User: Which surface does this 71-residue minibinder cover on its target, a Lar family restriction alleviation protein from Aeromonas?

Target: MRKKDVSLKPNAIVTPCPQCGNNTDFRVVAERVAVDGCEVYVECCCGFDPTAENTDYRLEDAMGYVDLGNIQQALRCWNEALAHTVVIH

Starting binder: SRELVMKMRGRIVKDKEGERRILDIILVKENGKYDLIIKIYDENGKFLKRIIYKNMSEEDVEKKIREYLNQ

Predicted starting complex, target first:
């Protein structure tokens, strides 16, 4: 398992974490799920992971590198997973 | 600190339009208040929607859960 802390600019296009409101400090996780496959996803620094209930929203990558390209794609997946979450205060 | 208080999985209900839905209900306590998380799936188990109610009182949680389960 690989993990990399990522700090985003305040104007980055990222859906804020619905648990804590965070939109800057994330962790990109690469988890091996097969001999030739990893799932790459984003979790908030508070631990929230919107892809836990549906791993179809995770990036599939054979090597599981946490490079800039995979970070950008995983953030897109974070936004897509959260498009189906509603927060009521 | 967040504390998992309750987790119900696989509750079958009907929505307002009469469609069958599967609900997961998660209740978390934090700082004397509750977050209520409702996960909604279609009858085939496909994830549809997550609703998070923040900072609820215990009374409001009980009322909301009853509403979801009595649909």

Reply: It covers the target's C-terminal stretch, His84 to His89, pairing its fourth strand with the backbone there, and reaches target loops at Gln19 and Glu53. All structures and all gains or losses described here are computed, not measured.

User: The first trial is I12G, in the binder's first strand, where Ile12 has no lasting target contact. Is the variant predicted to bind more strongly?

Reply: Yes, it appears to, and it becomes the parent, the design that further substitutions build on. Gly12 makes no lasting contact either, so the interface does not explain the gain.

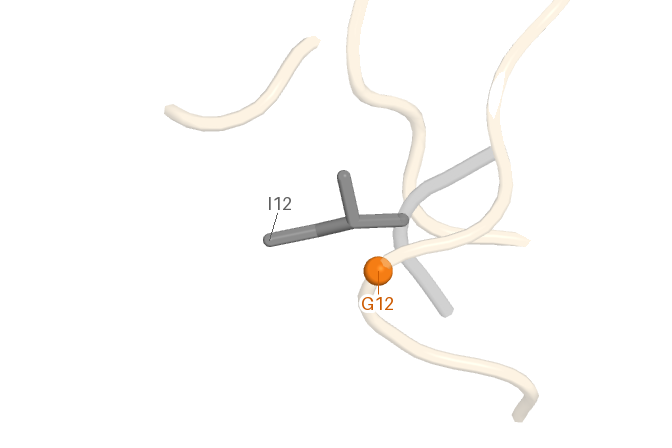
I12G, with no target residue near enough to draw; close-ups show old side chains in gray, new ones in orange and target residues in blue. Dashes in these pictures mark polar contacts in a single prediction; the text counts only contacts that most of the models share.

User: Binder Lys49 grazes target His84 and Val86, Lys54 contacts target Gln19 and Val87 to His89, and helical Val61 has no partner. Does K49I/K54L/V61A undermine what the parent does well?

Reply: Yes, predicted binding falls sharply, and the parent stays. The variant cannot be placed reliably on the target, and no single substitution can be blamed.

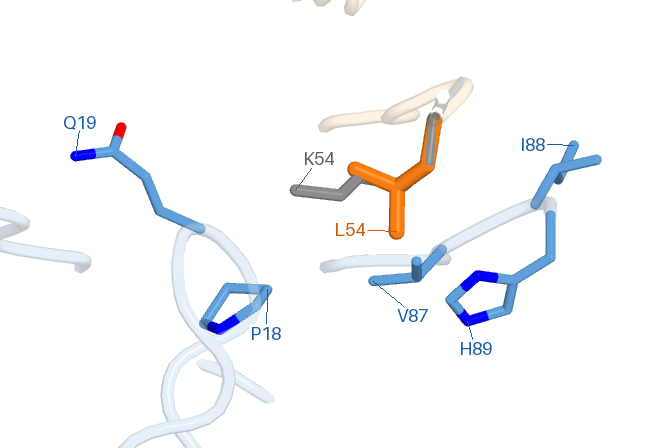
K54L, overlaid on the parent's pose, with target Pro18, Gln19 and Val87 to His89.

User: Does I37F/K49I/I51L disrupt association? Besides Lys49, it replaces binder Ile51, which rests on target Ile88, and third-strand Ile37, which lacks a steady contact.

Reply: Yes, modelled association is badly disrupted, so the set is dropped. No dependable arrangement emerges to show why.

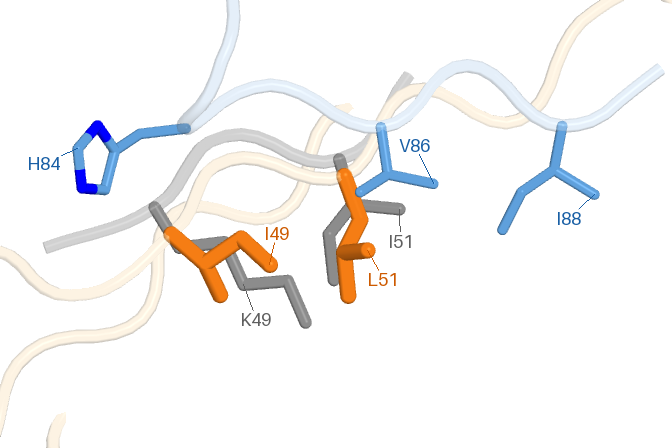
I51L and K49I beside target His84, Val86 and Ile88.

User: Binder Lys39 forms a salt bridge with target Glu53, loop residue Phe47 lies against target Glu53 and Asn54, and Leu48 brushes target His84. Does K39R/F47L/L48I leave binding unchanged?

Reply: No, predicted binding drops steeply, and the parent stands. Each substitution keeps its residue's charge or hydrophobic character, yet together they leave the binder's placement uncertain.

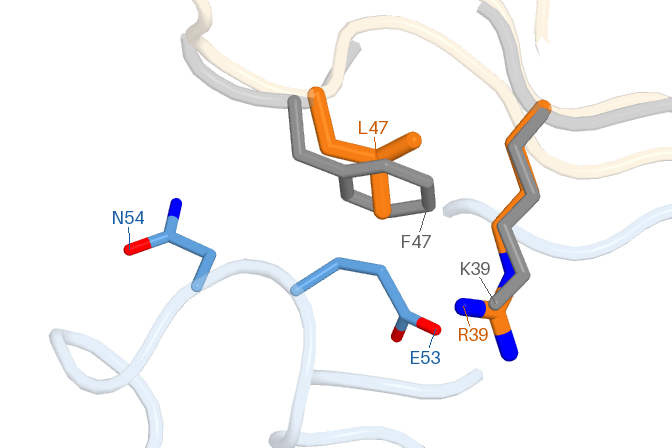
K39R and F47L, overlaid on the parent's pose, with target Glu53 and Asn54.

User: Binder Arg50 bridges to target Glu53, touches target Phe48 and hydrogen-bonds along target His84 to Val86. Binder Tyr41 skims that glutamate, and Gly12 has no partner. How would G12P/Y41R/R50K change engagement?

Reply: It is predicted to weaken engagement greatly and is discarded. There is no trustworthy pose to inspect. Proline often distorts strands, but its effect is not isolated here.

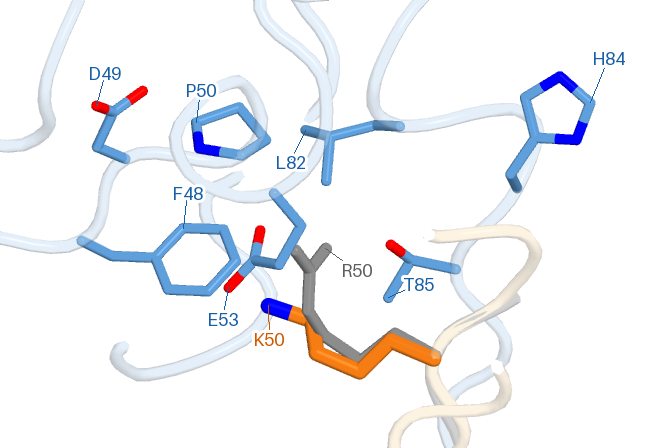
R50K, overlaid on the parent's pose, with target residues including Phe48, Glu53 and Thr85.

User: R2L/V28K/R50L replaces that same arginine, binder Arg2, which hydrogen-bonds to target Gln19, and second-strand Val28, which has no steady contact. Which way does binding move?

Reply: Upward, by prediction, and all three carry forward. Leu2 lets go of target Gln19, while Leu50 keeps the backbone pairing and lies on target Thr85. Lys28 now forms a salt bridge with target Glu53 as binder positions 39 and 50 lose theirs, and binder Lys39 bonds to that glutamate's backbone. Moving the charge partner to another strand may help, though the credit cannot be divided.

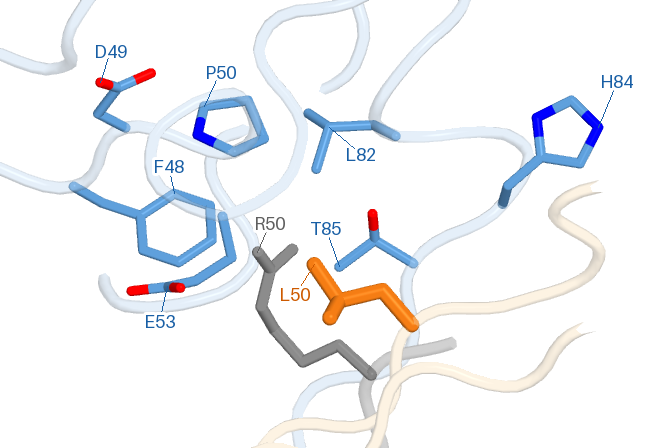
R50L with target residues including Phe48, Glu53, His84 and Thr85.

User: Binder Phe47 now touches target Tyr57 and His84, Lys39 holds target Glu53, and Ile52 pairs with the target strand while contacting target Phe48 and Val87. Is K39A/F47W/I52V predicted to bind more strongly?

Reply: No, it appears to bind far more weakly and is not kept. Its placement is unresolved, but shortening two contacting side chains while enlarging a third could spoil the fit.

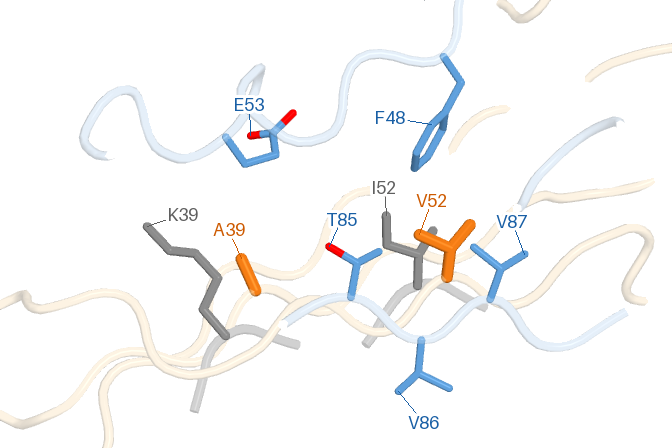
I52V and K39A with target Phe48, Glu53 and Thr85 to Val87.

User: Binder Lys49 still only grazes target His84 and Val86. Does K49I alone undermine the parent?

Reply: No, it builds on the parent's predicted binding and is kept. Ile49 settles against target Val86, and binder Lys54 gains contact with target His89. A branched hydrophobic residue plausibly suits both the strand and the neighboring valine. Two losing combinations included this substitution on an earlier parent, so a group's result need not apply to each member.

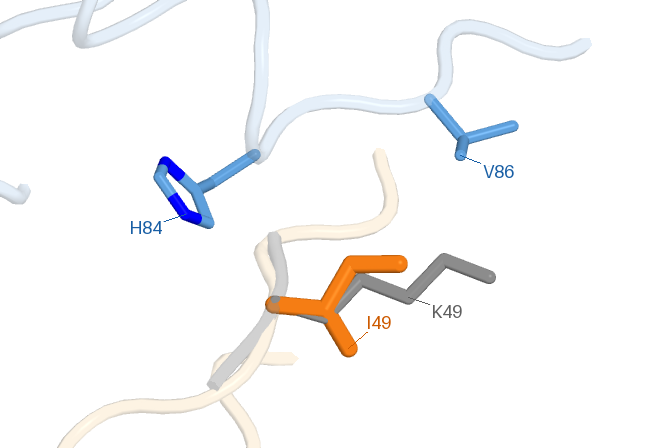
K49I beside target His84 and Val86.

User: Binder Ile26 touches target Glu53, Tyr53 rests on target Ile88, and Lys54 contacts target Gln19 and Val87 to His89. Does I26Y/Y53M/K54T disrupt association?

Reply: Yes, severely in the predictions, so the parent remains. Tyr26 loses the glutamate, while Met53 still meets target Ile88. Thr54 hydrogen-bonds to target Ile88 and His89 but gives up Gln19 and Val87. The lost packing may outweigh the added polar bonds.

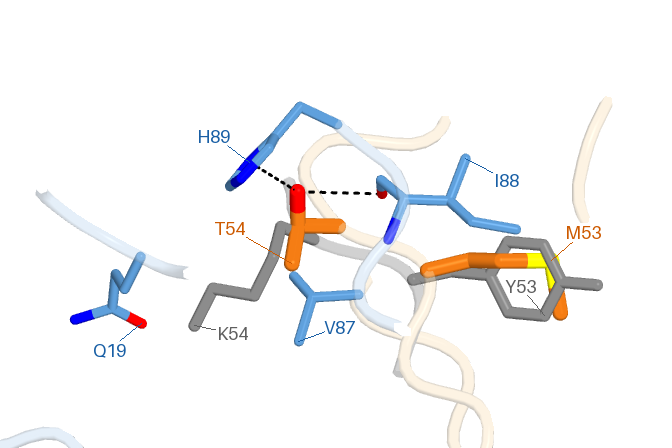
K54T and Y53M with target Gln19 and Val87 to His89.

User: I37W/K54L/V61A replaces that same Lys54, binder Ile37, which now touches target Glu53, and Val61, still without a partner. Is binding unchanged?

Reply: No, predicted binding goes up, making this the parent. Trp37 spans target Pro50 and Glu53, Leu54 lies against target Gln19 and Val87 with its backbone bond intact, and Ala61 makes no steady contact. Broader nonpolar packing is a likely reason. The design now contains all of K49I/K54L/V61A, which lost earlier, so the surrounding sequence evidently matters.

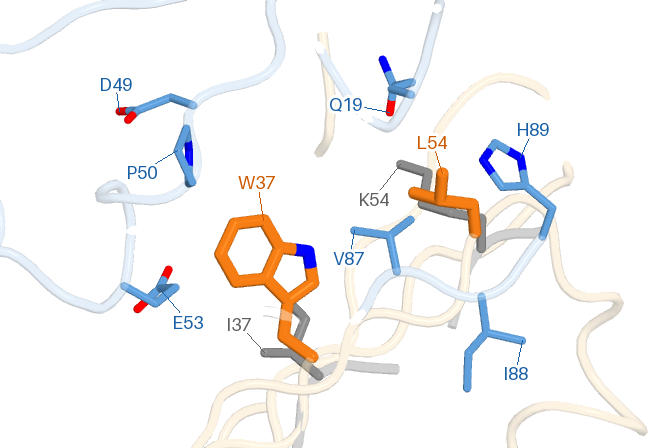
K54L and I37W with target residues including Gln19, Pro50, Glu53 and Val87.

User: How would L54A, shortening the leucine against target Gln19 and Val87, change engagement?

Reply: It weakens modelled engagement greatly, so leucine stays. Ala54 retains only the backbone bond to target Ile88. Binder Trp37 also loses target Pro50, and binder Ile52 loses target Thr85, suggesting that the leucine helps seat the wider interface.

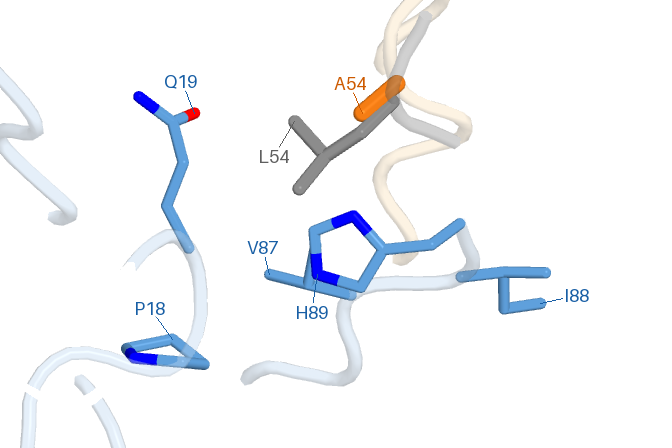
L54A with target Pro18, Gln19 and Val87 to His89.

User: L54Y puts an aromatic ring in place of that leucine, beside target Gln19 and Val87. In which direction does binding go?

Reply: Steeply downward, by prediction, and the parent is retained. No reliable pose is found, so it is only an inference that the ring is too bulky.

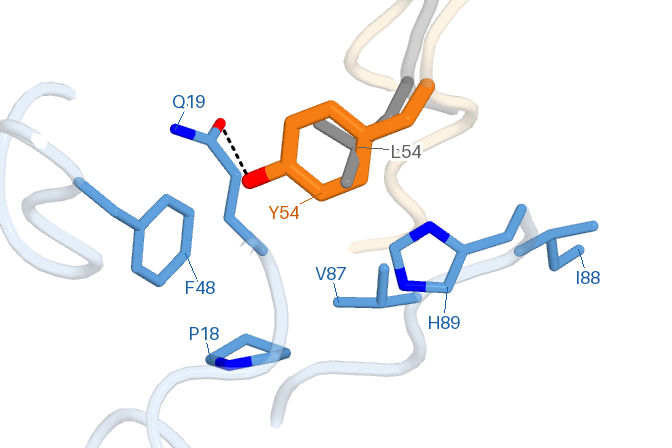
L54Y with target Pro18, Gln19, Phe48 and Val87 to His89.

User: Binder Lys39 bonds to the backbone of target Glu53 and lies along Glu53 and Asn54. Is K39S predicted to bind more strongly?

Reply: No, it appears much weaker, and lysine stays. Ser39 has no steady contact, probably being too short to reach the loop. Binder Trp37 trades target Pro50 for Phe48, and binder Lys28 and Ile52 also lose some packing.

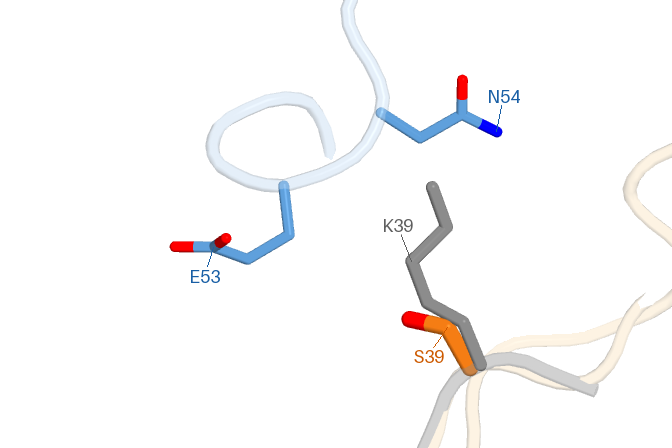
K39S with target Glu53 and Asn54.

User: Binder Leu50, Ile52 and Leu54 pair with the target strand and together cover target Gln19, Phe48, Thr85 and Val87. Does L50K/I52M/L54N undermine that?

Reply: Yes, computed binding suffers heavily, and the set is dropped. The binder has no convincing placement. These alternating side chains share one face of the strand, which probably tolerates the added polarity poorly.

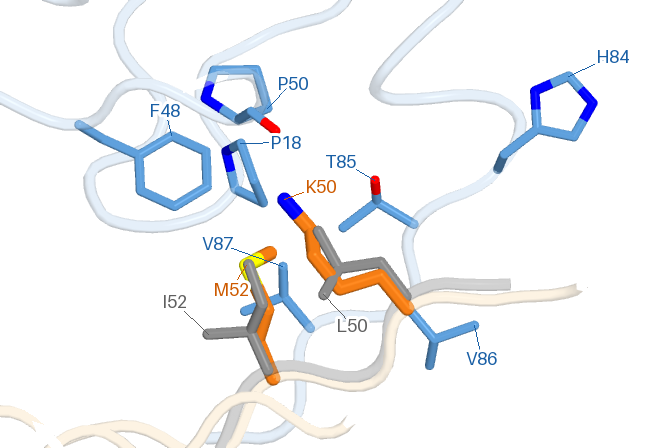
L50K and I52M, overlaid on the parent's pose, with target residues including Phe48, Thr85 and Val87.

User: Does L54Q, a polar replacement for the leucine on target Gln19 and Val87, disrupt association?

Reply: Yes, predicted association weakens, though less than with alanine or tyrosine, and leucine stays. Gln54 keeps the contacts with target Val87 and Ile88 and hydrogen-bonds to target Gln19 and His89. Those bonds may not repay the cost of stripping water from its amide.

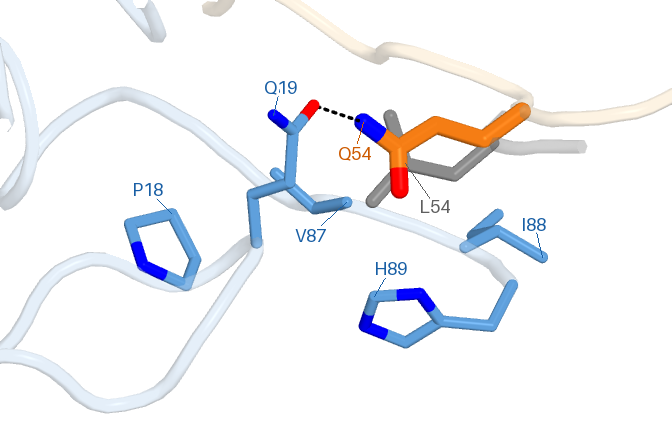
L54Q with target Pro18, Gln19 and Val87 to His89.

User: Binder Trp37 covers target Pro50 and Glu53. Does W37K leave binding unchanged?

Reply: No, predicted binding goes down, and tryptophan stays. Lys37 forms a salt bridge with target Glu53 but misses Pro50. Binder Lys7 loses its own bridge to that glutamate, and binder Lys28 its packing there. The added charge seems merely to displace an existing partner while sacrificing the ring's contact.

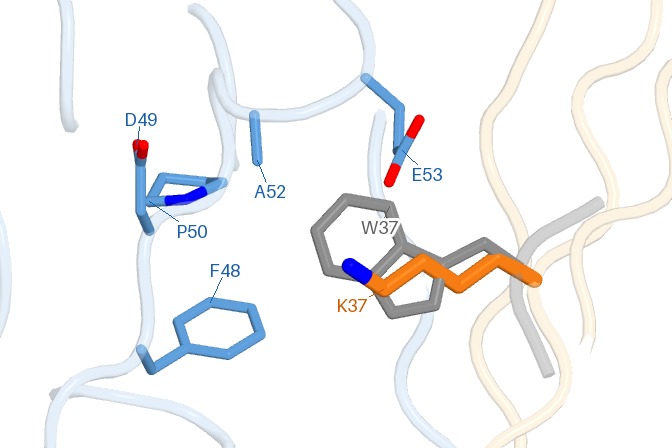
W37K with target Phe48, Asp49, Pro50, Ala52 and Glu53.

User: Which design is best overall?

Reply: The one carrying R2L/I12G/V28K/I37W/K49I/R50L/K54L/V61A. Its predicted binding is far better than the starting binder's, and its interface is modelled with confidence.

Final binder: SLELVMKMRGRGVKDKEGERRILDIILKKENGKYDLWIKIYDENGKFLILIIYLNMSEEDAEKKIREYLNQ

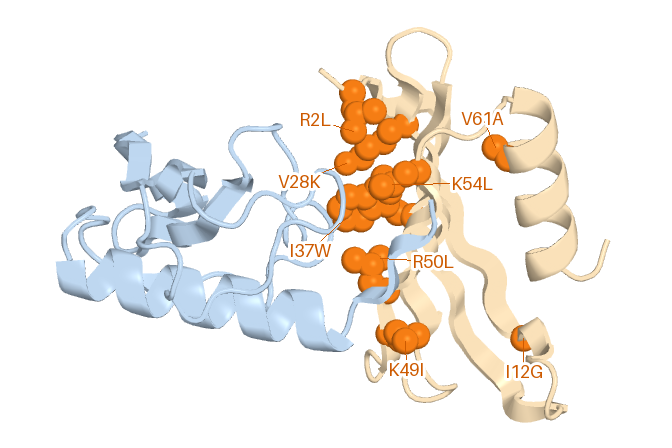
The final complex, with the target pale blue, the binder pale orange and side chains that differ from the start as orange spheres.

User: What does this target want from a binder?

Reply: The predictions favor a strand that pairs with the backbone of target His84, Val86 and Ile88 and carries largely hydrophobic side chains. On one face, binder Leu50, Ile52 and Leu54 cover target Thr85, Phe48, Val87 and Gln19. On the other, binder Ile49 and Tyr53 meet target Val86 and Ile88.

Around target Glu53, they favor salt bridges from binder Lys7 and Lys28, a long Lys39 reaching the loop's backbone, and an aromatic Trp37 extending to target Pro50. They disfavor shortening binder Lys39, trading Trp37 for another lysine, or replacing Leu54 with a tiny residue, a bulky ring or a polar amide.